Q: What chemical problem does this site pose? The target is the ATP synthase epsilon chain from the PVC group, and the binder is a nanobody. Residues are numbered sequentially along each chain.
Target sequence: MDPHYHLSVITKEKLVFEGDVRSIIAPGSEGYLGVLAHHAPLVTALAPGKLTIRPAIGFSKFYRLGPGFLEVLKNNVLILTEKAEEIAETA
Starting binder sequence: QVQLQESGGGLVQAGGSLRLSCAKSGRTFSNYGTGWFRQAPGKEREFVAAISSGSDYTNYADSVKGRFTILRDKGMNTAYLQMNSLEPEDTAVYYCAAWFSSLISGIRAAFWGQGTQVTVSS

The predicted pose of the binder on its target:
Amino acid sequence: MDPHYHLSVITKEKLVFEGDVRSIIAPGSEGYLGVLAHHAPLVTALAPGKLTIRPAIGFSKFYRLGPGFLEVLKNNVLILTEKAEEIAETA
Amino acid sequence: QVQLQESGGGLVQAGGSLRLSCAKSGRTFSNYGTGWFRQAPGKEREFVAAISSGSDYTNYADSVKGRFTILRDKGMNTAYLQMNSLEPEDTAVYYCAAWFSSLISGIRAAFWGQGTQVTVSS
């Protein structure tokens, strides 16, 4: 079984996503970054861009994010963003 | 009712220093993270610095490394951005954000400030 962790995606107005995930690819301010389970503590900024979520169960989900922050602590990942809009996987 | 208020902005000559404050009013949280970003007129918002909620882990934008330092008051309600060796390109409105995430209770919250103007003249 792939290891997983808890992800929360929050805007001012609401919790947009919450659940167990295997990995994410997030639009870091200095480039895209991947976060796997048991990642070391991390705090970094997010630029506007695409968030890819690979849930523990089910198909990948995608969001268009605004500016924000990402924090990894003790197998929990928190994304704060000015906006988050679910989008389709477009090639 | 948590509110964030930035202060300490103003006009400074190139090479000078400023210290921004991000004060959190209302309920006190012992473990919160703080981040700073900035936006100049006609430009996209830019990350500046962040400090984690559960440790002293920090991160800085390449453009400010070695010049800016993010600090957190041990009293828990104020974070700071010390800005040294300021350049005209640092001119922007600076915004702070704070977030709280309880690993025990699962409570999560985020807050954004109103911004403070920093102007660096050449």
């Amino acid at each position: 079984m792939d290891p997983h962790y808890h992800l929360s995606v929050i805007t001012k107005e609401k919790l947009v996503f919450e659940g167990d995930v295997r990995s994410i690819i997030a639009p870091g301010s200095e480039g895209y970054l991947g976060v796997l389970a048991h990642h070391a503590p991390l705090v970094t900024a997010l630029a506007p861009g695409k968030l890819t979520i690979r849930p523990a169960i089910g198909f990948s989900k995608f969001y268009r994010l605004g500016p924000g922050f990402l924090e990894v602590l003790k197998n929990n990942v928190l994304i704060l963003t000015e906006k988050a809009e679910e989008i389709a996987e477009t090639a | 009712q948590v509110q964030l208020q930035e202060s300490g902005g103003g006009l400074v000559q190139a090479g000078g220093s400023l210290r921004l404050s991000c004060a959190k009013s209302g309920r006190t949280f012992s473990n919160y993270g703080t981040g700073w970003f900035r936006q100049a007129p006609g430009k996209e918002r830019e990350f500046v610095a962040a400090i984690s909620s559960g440790s002293d882990y920090t991160n800085y934008a390449d453009s400010v490394k070695g010049r800016f330092t993010i600090l957190r008051d041990k009293g828990m309600n104020t974070a700071y951005l010390q800005m040294n060796s300021l350049e005209p390109e640092d001119t922007a409105v600076y915004y702070c954000a704070a977030w709280f995430s309880s690993l025990i209770s699962g409570i999560r919250a985020a807050f954004w400030g109103q911004g403070t103007q920093v102007t660096v003249s050449s």

A: It offers a greasy strip with charges around it. Target residues V43, A45, F69, L73, L78 and L80 want nonpolar partners, while target acids E18, E71 and E82 want hydrogen bonds or positive charge. In the starting design, the binder's W99, in CDR3, covers much of the strip and also hydrogen-bonds to target E71. Binder S53, in CDR2, bonds to E71 too, once through its backbone. Binder R108, in CDR3, pairs with target E18, and framework R45 with target E82. All of this, structures and outcomes alike, is computed; no binding has been measured.

Q: That start is our first working design. Would you be able to tell me whether Y57G with N59V, both in CDR2, damages the interface?

A: No, predicted binding likely holds, and the working design stays as it is. Y57 rests on target P41, and G57 loses that. N59 hydrogen-bonds to target T44 and the backbone of target V43; V59 instead makes nonpolar contact with V43, T44 and A45. The modelled pose also shifts, costing R45 its salt bridge with target E82. Perhaps the added nonpolar contact offsets the lost polar ones.

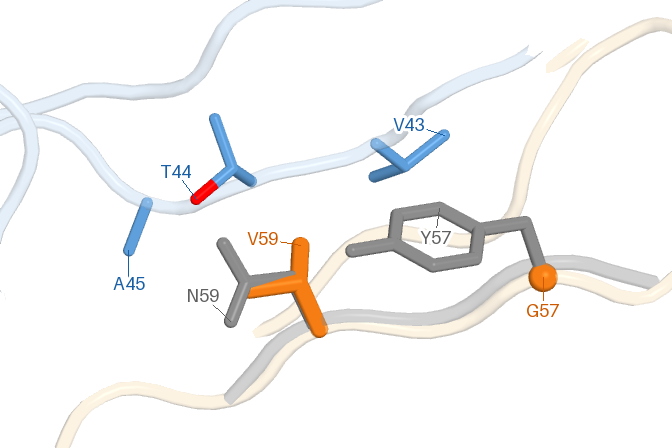
Close-up of Y57G and N59V near target V43, T44 and A45, with old side chains gray, new ones orange and target residues blue. Throughout, dashed lines are the polar contacts of just the one model drawn; only those that persist from model to model count as bonds in the text.

Q: Is it true, as my colleague thinks, that the S53H, W99L mutant binds more poorly than the working design? One mutation is in CDR2, the other in CDR3.

A: Yes, your colleague is right: predicted binding is far weaker, and neither mutation is kept. Before the change, S53 holds target E71 and W99 spans target V43, F69, E71, L78 and L80. Neither replacement is placed reliably by the model, so its new contacts can't be read. Leucine is nonpolar but smaller than tryptophan and cannot hydrogen-bond to E71, which may contribute; the pair doesn't separate the two effects.

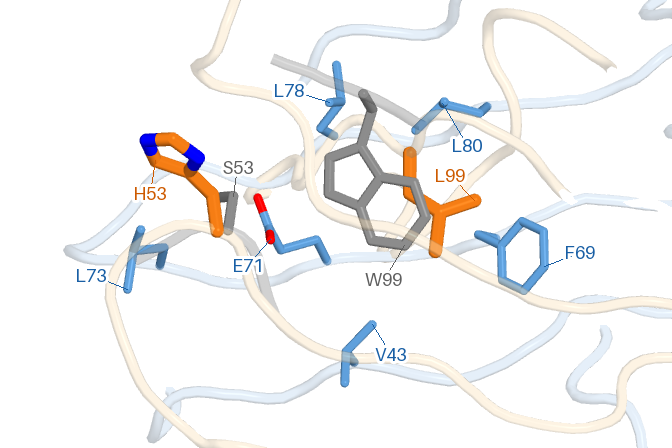
Close-up of S53H and W99L beside target V43, F69, E71, L73, L78 and L80.

Q: How does binding shift, if at all, with S52V in CDR2 and L103Y in CDR3?

A: It is predicted to shift downward, so the working design is unchanged. V52 keeps S52's contact with target V43 and adds E71 and L73. Y103 still sits against target N76, as L103 does. Meanwhile, the unmutated W99 loses its contact with V43. Perhaps the bulkier side chains disturb that neighbor, but the contacts don't say which mutation is responsible.

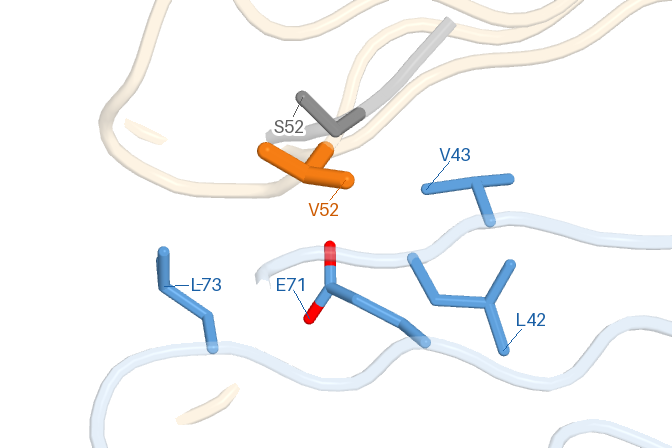
Close-up of S52V near target L42, V43, E71 and L73.

Q: Does Y57S in CDR2, combined with L103G in CDR3, damage the interface?

A: No, binding likely holds in the prediction, though the mutant doesn't replace the working design. S57 only grazes target P41 and V43, where Y57 sits firmly on P41. G103 has no side chain to keep L103's contact with target N76. Binder S52 gains a hydrogen bond to target E71, which may compensate for part of the loss.

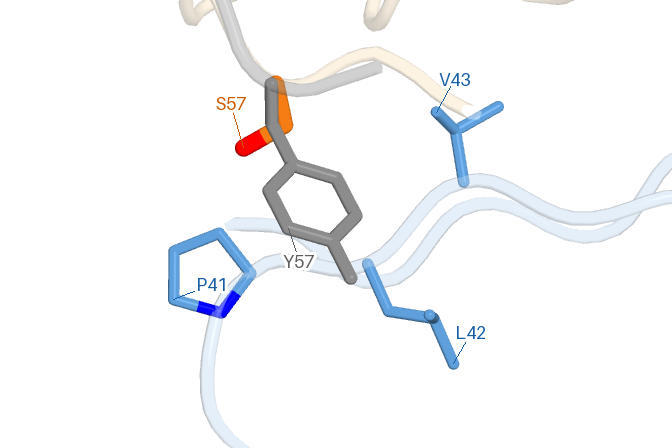
Close-up of Y57S near target P41, L42 and V43.

Q: My colleague thinks the G54N, G106N mutant binds more poorly than the working design. Is that so? The first mutation is in CDR2, the second in CDR3.

A: No, it is predicted to bind far more strongly, and both mutations carry forward into a new working design. G54 merely brushes target E71 and L73, while N54 packs against L73. Binder Y57 now reaches L73 as well as P41. N106, like G106, has no steady target contact. The extra contact at L73 may help, but the two mutations are not tested apart.

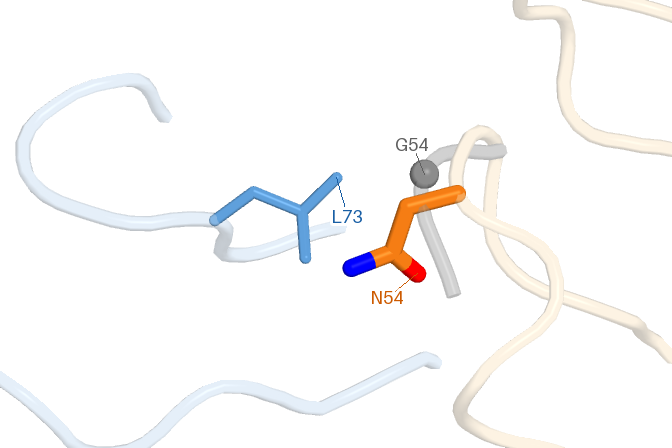
Close-up of G54N near target L73.

Q: From that new working design, how does binding shift with N106E and A110P, both in CDR3?

A: It is predicted to shift downward, and neither mutation is kept. A110 packs on target I10 and L80; P110 gives up both and only skims target K12. E106 finds no steady partner, and binder R108 loses its hydrogen bond to target S8. Proline restricts the backbone, which may disturb this loop, though E106 could share the blame.

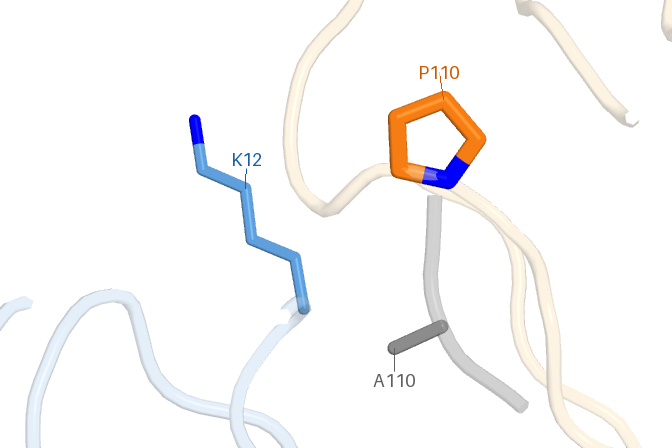
Close-up of A110P near target K12.

Q: Would G35F in CDR1 with L103F in CDR3 damage the interface?

A: Yes, predicted binding suffers badly, so the working design stands. F35 does gain contact with target F69 and L80, where G35 hardly reaches F69. But framework F37 loses F69, and W99 loses V43. F103 keeps L103's contact with target N76 but not the one with H6. The large ring at 35 may crowd out neighbors that already fill this nonpolar area.

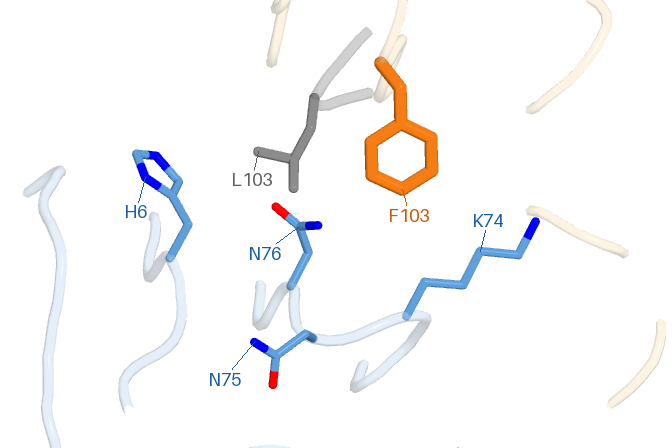
Close-up of L103F near target H6, K74, N75 and N76.

Q: Is my colleague right that Y57A in CDR2 with N106D in CDR3 binds more poorly than the working design?

A: Yes, and by a large margin in the prediction; neither mutation is adopted. Y57 now packs on target P41 and L73, and alanine is too small to offer the same surface. N106 has no steady contact to lose. Neither new side chain is placed with confidence, so how much each contributes remains open.

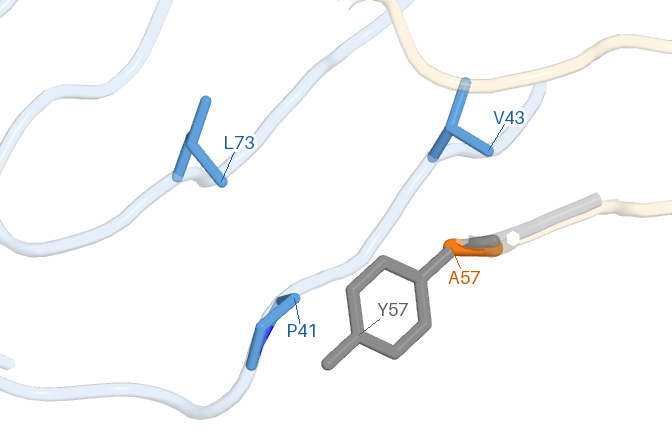
Close-up of Y57A near target P41, V43 and L73.

Q: How does binding shift with T58L in CDR2 and A109P in CDR3?

A: Downward, according to the prediction, and the working design is retained. L58 makes only the slight contact with target V43 that T58 already makes. P109 exchanges a light touch on target I10 for one on T11. Framework F37 gains target A45, yet the mutant still ranks worse. Proline's stiffness in CDR3 may matter, but the contacts don't settle it.

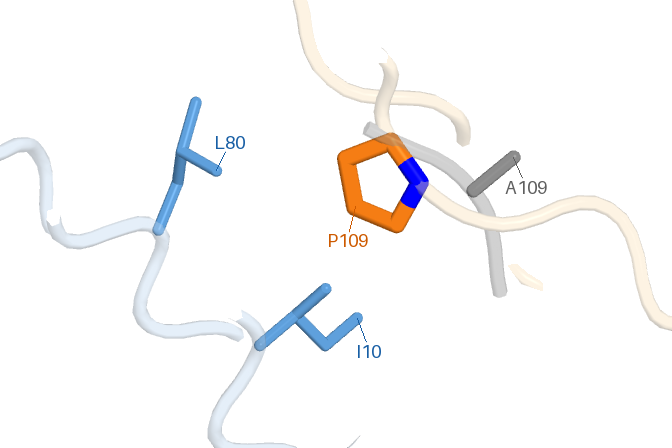
Close-up of A109P near target I10 and L80.

Q: Does S53G in CDR2, together with S101E in CDR3, damage the interface?

A: Yes, predicted binding likely suffers greatly, and the mutant is set aside. S53 forms its hydrogen bonds with target E71, and S101 forms one with target N76. Glycine lacks the serine hydroxyl, so it has less to offer E71. The model gives no reliable placement for G53 or E101, so the loss can't be divided between them.

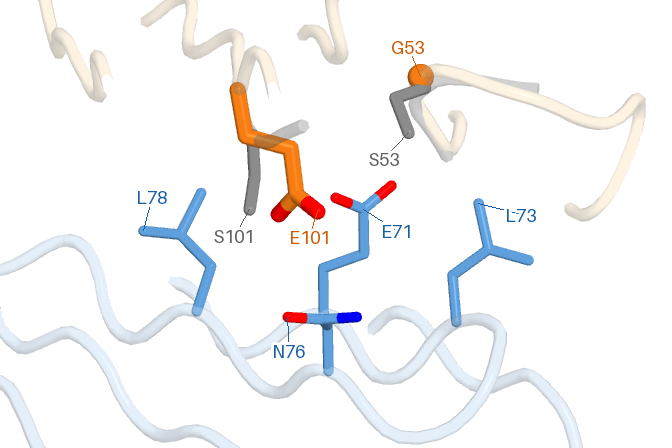
Close-up of S53G and S101E near target E71, L73, N76 and L78.

Q: My colleague expects the S55G, A98G mutant to bind more poorly than the working design. Do you agree? The mutations fall in CDR2 and CDR3.

A: No, it is predicted to bind better, and both mutations join the working design. Position 55 has no steady target contact before or after, and position 98 just grazes target L80 in both cases. Elsewhere, R108 gains contact with target I10 but loses its hydrogen bond to S8, while A110 lets go of I10. These contacts don't clearly explain the improvement.

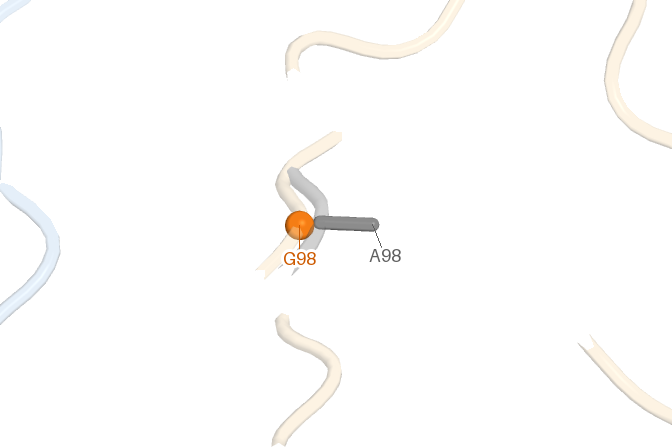
Close-up of A98G, with no target residue close enough to be drawn.

Q: With those glycines in place, how does binding shift with T34I in CDR1 and S105P in CDR3?

A: It is predicted to shift downward, so both mutations are dropped. Neither position has a steady target contact, before or after. The recorded loss is indirect: R108 no longer packs on target I10. A proline at 105 may restrict the loop that carries R108, but T34I is changed at the same time.

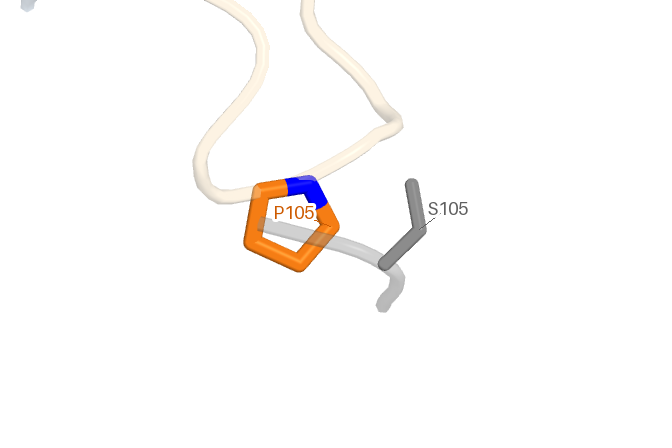
Close-up of S105P, with no target residue close enough to be drawn.

Q: Would Y57D in CDR2 with F100D in CDR3 damage the interface?

A: Yes, binding likely suffers in the prediction, and the working design is unchanged. D57 only grazes target P41 and V43, losing Y57's firm contacts with P41 and L73. F100 lightly touches target L78; D100 has no steady contact. R108 also loses its salt bridge with target E18. Charged aspartate is probably a poor match for these nonpolar surfaces.

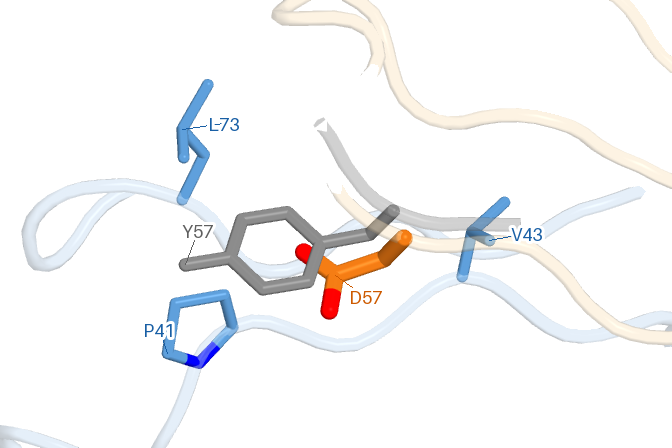
Close-up of Y57D near target P41, V43 and L73.

Q: Is it true, as my colleague thinks, that A50Y in CDR2 with F100I in CDR3 binds more poorly than the working design?

A: Yes, predicted binding is far weaker, and neither mutation is retained. A50 is a small residue packed on target V43 and F69, and F100 barely meets target L78. Tyrosine may be too large for the space at 50. Since neither new side chain has a trustworthy placement, that remains a guess.

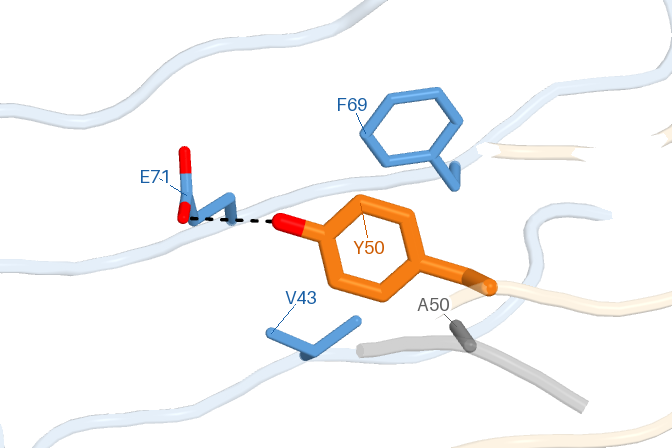
Close-up of A50Y near target V43, F69 and E71.

Q: How does binding shift with Y57F in CDR2 and W99G in CDR3?

A: Sharply downward in the prediction, leaving the working design in place. F57 keeps Y57's contacts with target P41 and L73. G99, however, retains only a faint touch on target L80, giving up V43, F69, E71 and L78. Binder Y32 picks up L78, which doesn't make up for the loss. Removing the large aromatic side chain is the likelier cause, though the mutations aren't separated.

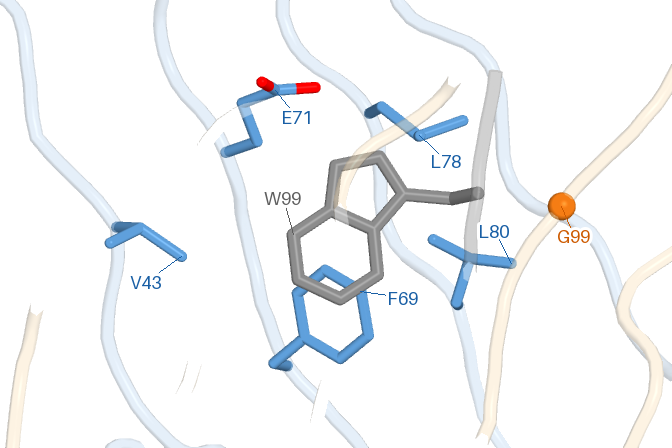
Close-up of W99G near target V43, F69, E71, L78 and L80.

Q: Does F100V with N106R, both in CDR3, damage the interface?

A: No, predicted binding likely holds, but the mutant doesn't displace the working design. V100 touches target L78 as lightly as F100 does. N106 grazes target E18, whereas R106 makes no steady contact despite its positive charge. R108 loses its salt bridge with E18 and gains a hydrogen bond to S8, so gains and losses may roughly cancel.

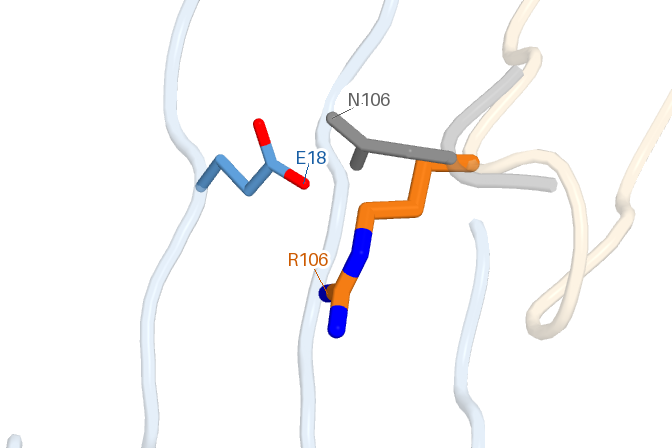
Close-up of N106R near target E18.

Q: Which design is best overall?

A: The working design carrying G54N, G106N, S55G and A98G. It is predicted to bind far better than the start, with moderate confidence in its modelled interface.
Final binder sequence: QVQLQESGGGLVQAGGSLRLSCAKSGRTFSNYGTGWFRQAPGKEREFVAAISSNGDYTNYADSVKGRFTILRDKGMNTAYLQMNSLEPEDTAVYYCAGWFSSLISNIRAAFWGQGTQVTVSS

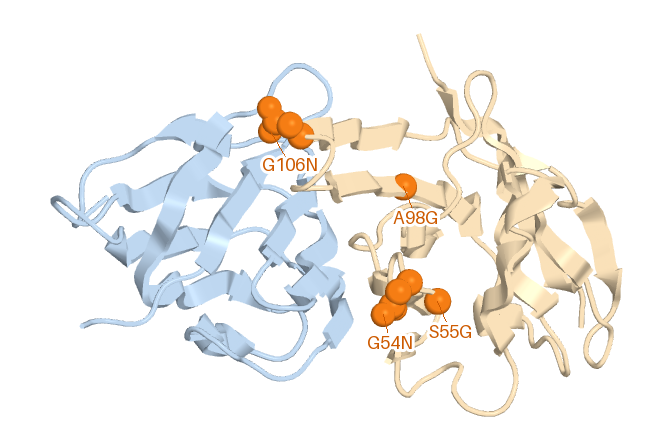
The whole final complex, with the target pale blue, the binder pale orange and the side chains that differ from the start shown as orange spheres.

Q: So what does this target want from a binder?

A: The predictions favor a large aromatic side chain at 99, able to cover the strip from target V43 to L80 and hydrogen-bond to E71. Both mutants that lose W99 fall far behind, though each carries a second mutation. They also favor serine at 53 for E71, with the same caveat. At 50, small alanine fits V43 and F69; the one larger replacement is in a losing pair.

Asparagine at 54 is favored for its contact with L73, but its benefit isn't isolated from G106N. At 57, an aromatic ring suits P41 and L73. Glycine and serine are tolerated there before N54 arrives, while alanine and aspartate appear in losing pairs afterward, so the need may depend on context.

R108 suits E18, but losing that salt bridge isn't always costly. Near the same acid, glutamate and aspartate at 106 both occur in losing pairs, so negative charge there looks unwise. Prolines at 105, 109 and 110 also occur only in losing pairs, which argues for caution in CDR3. Finally, more contact isn't always better: S52V and G35F both gain contacts in mutants that rank lower. Filling a gap seems safer than crowding residues that already pack well.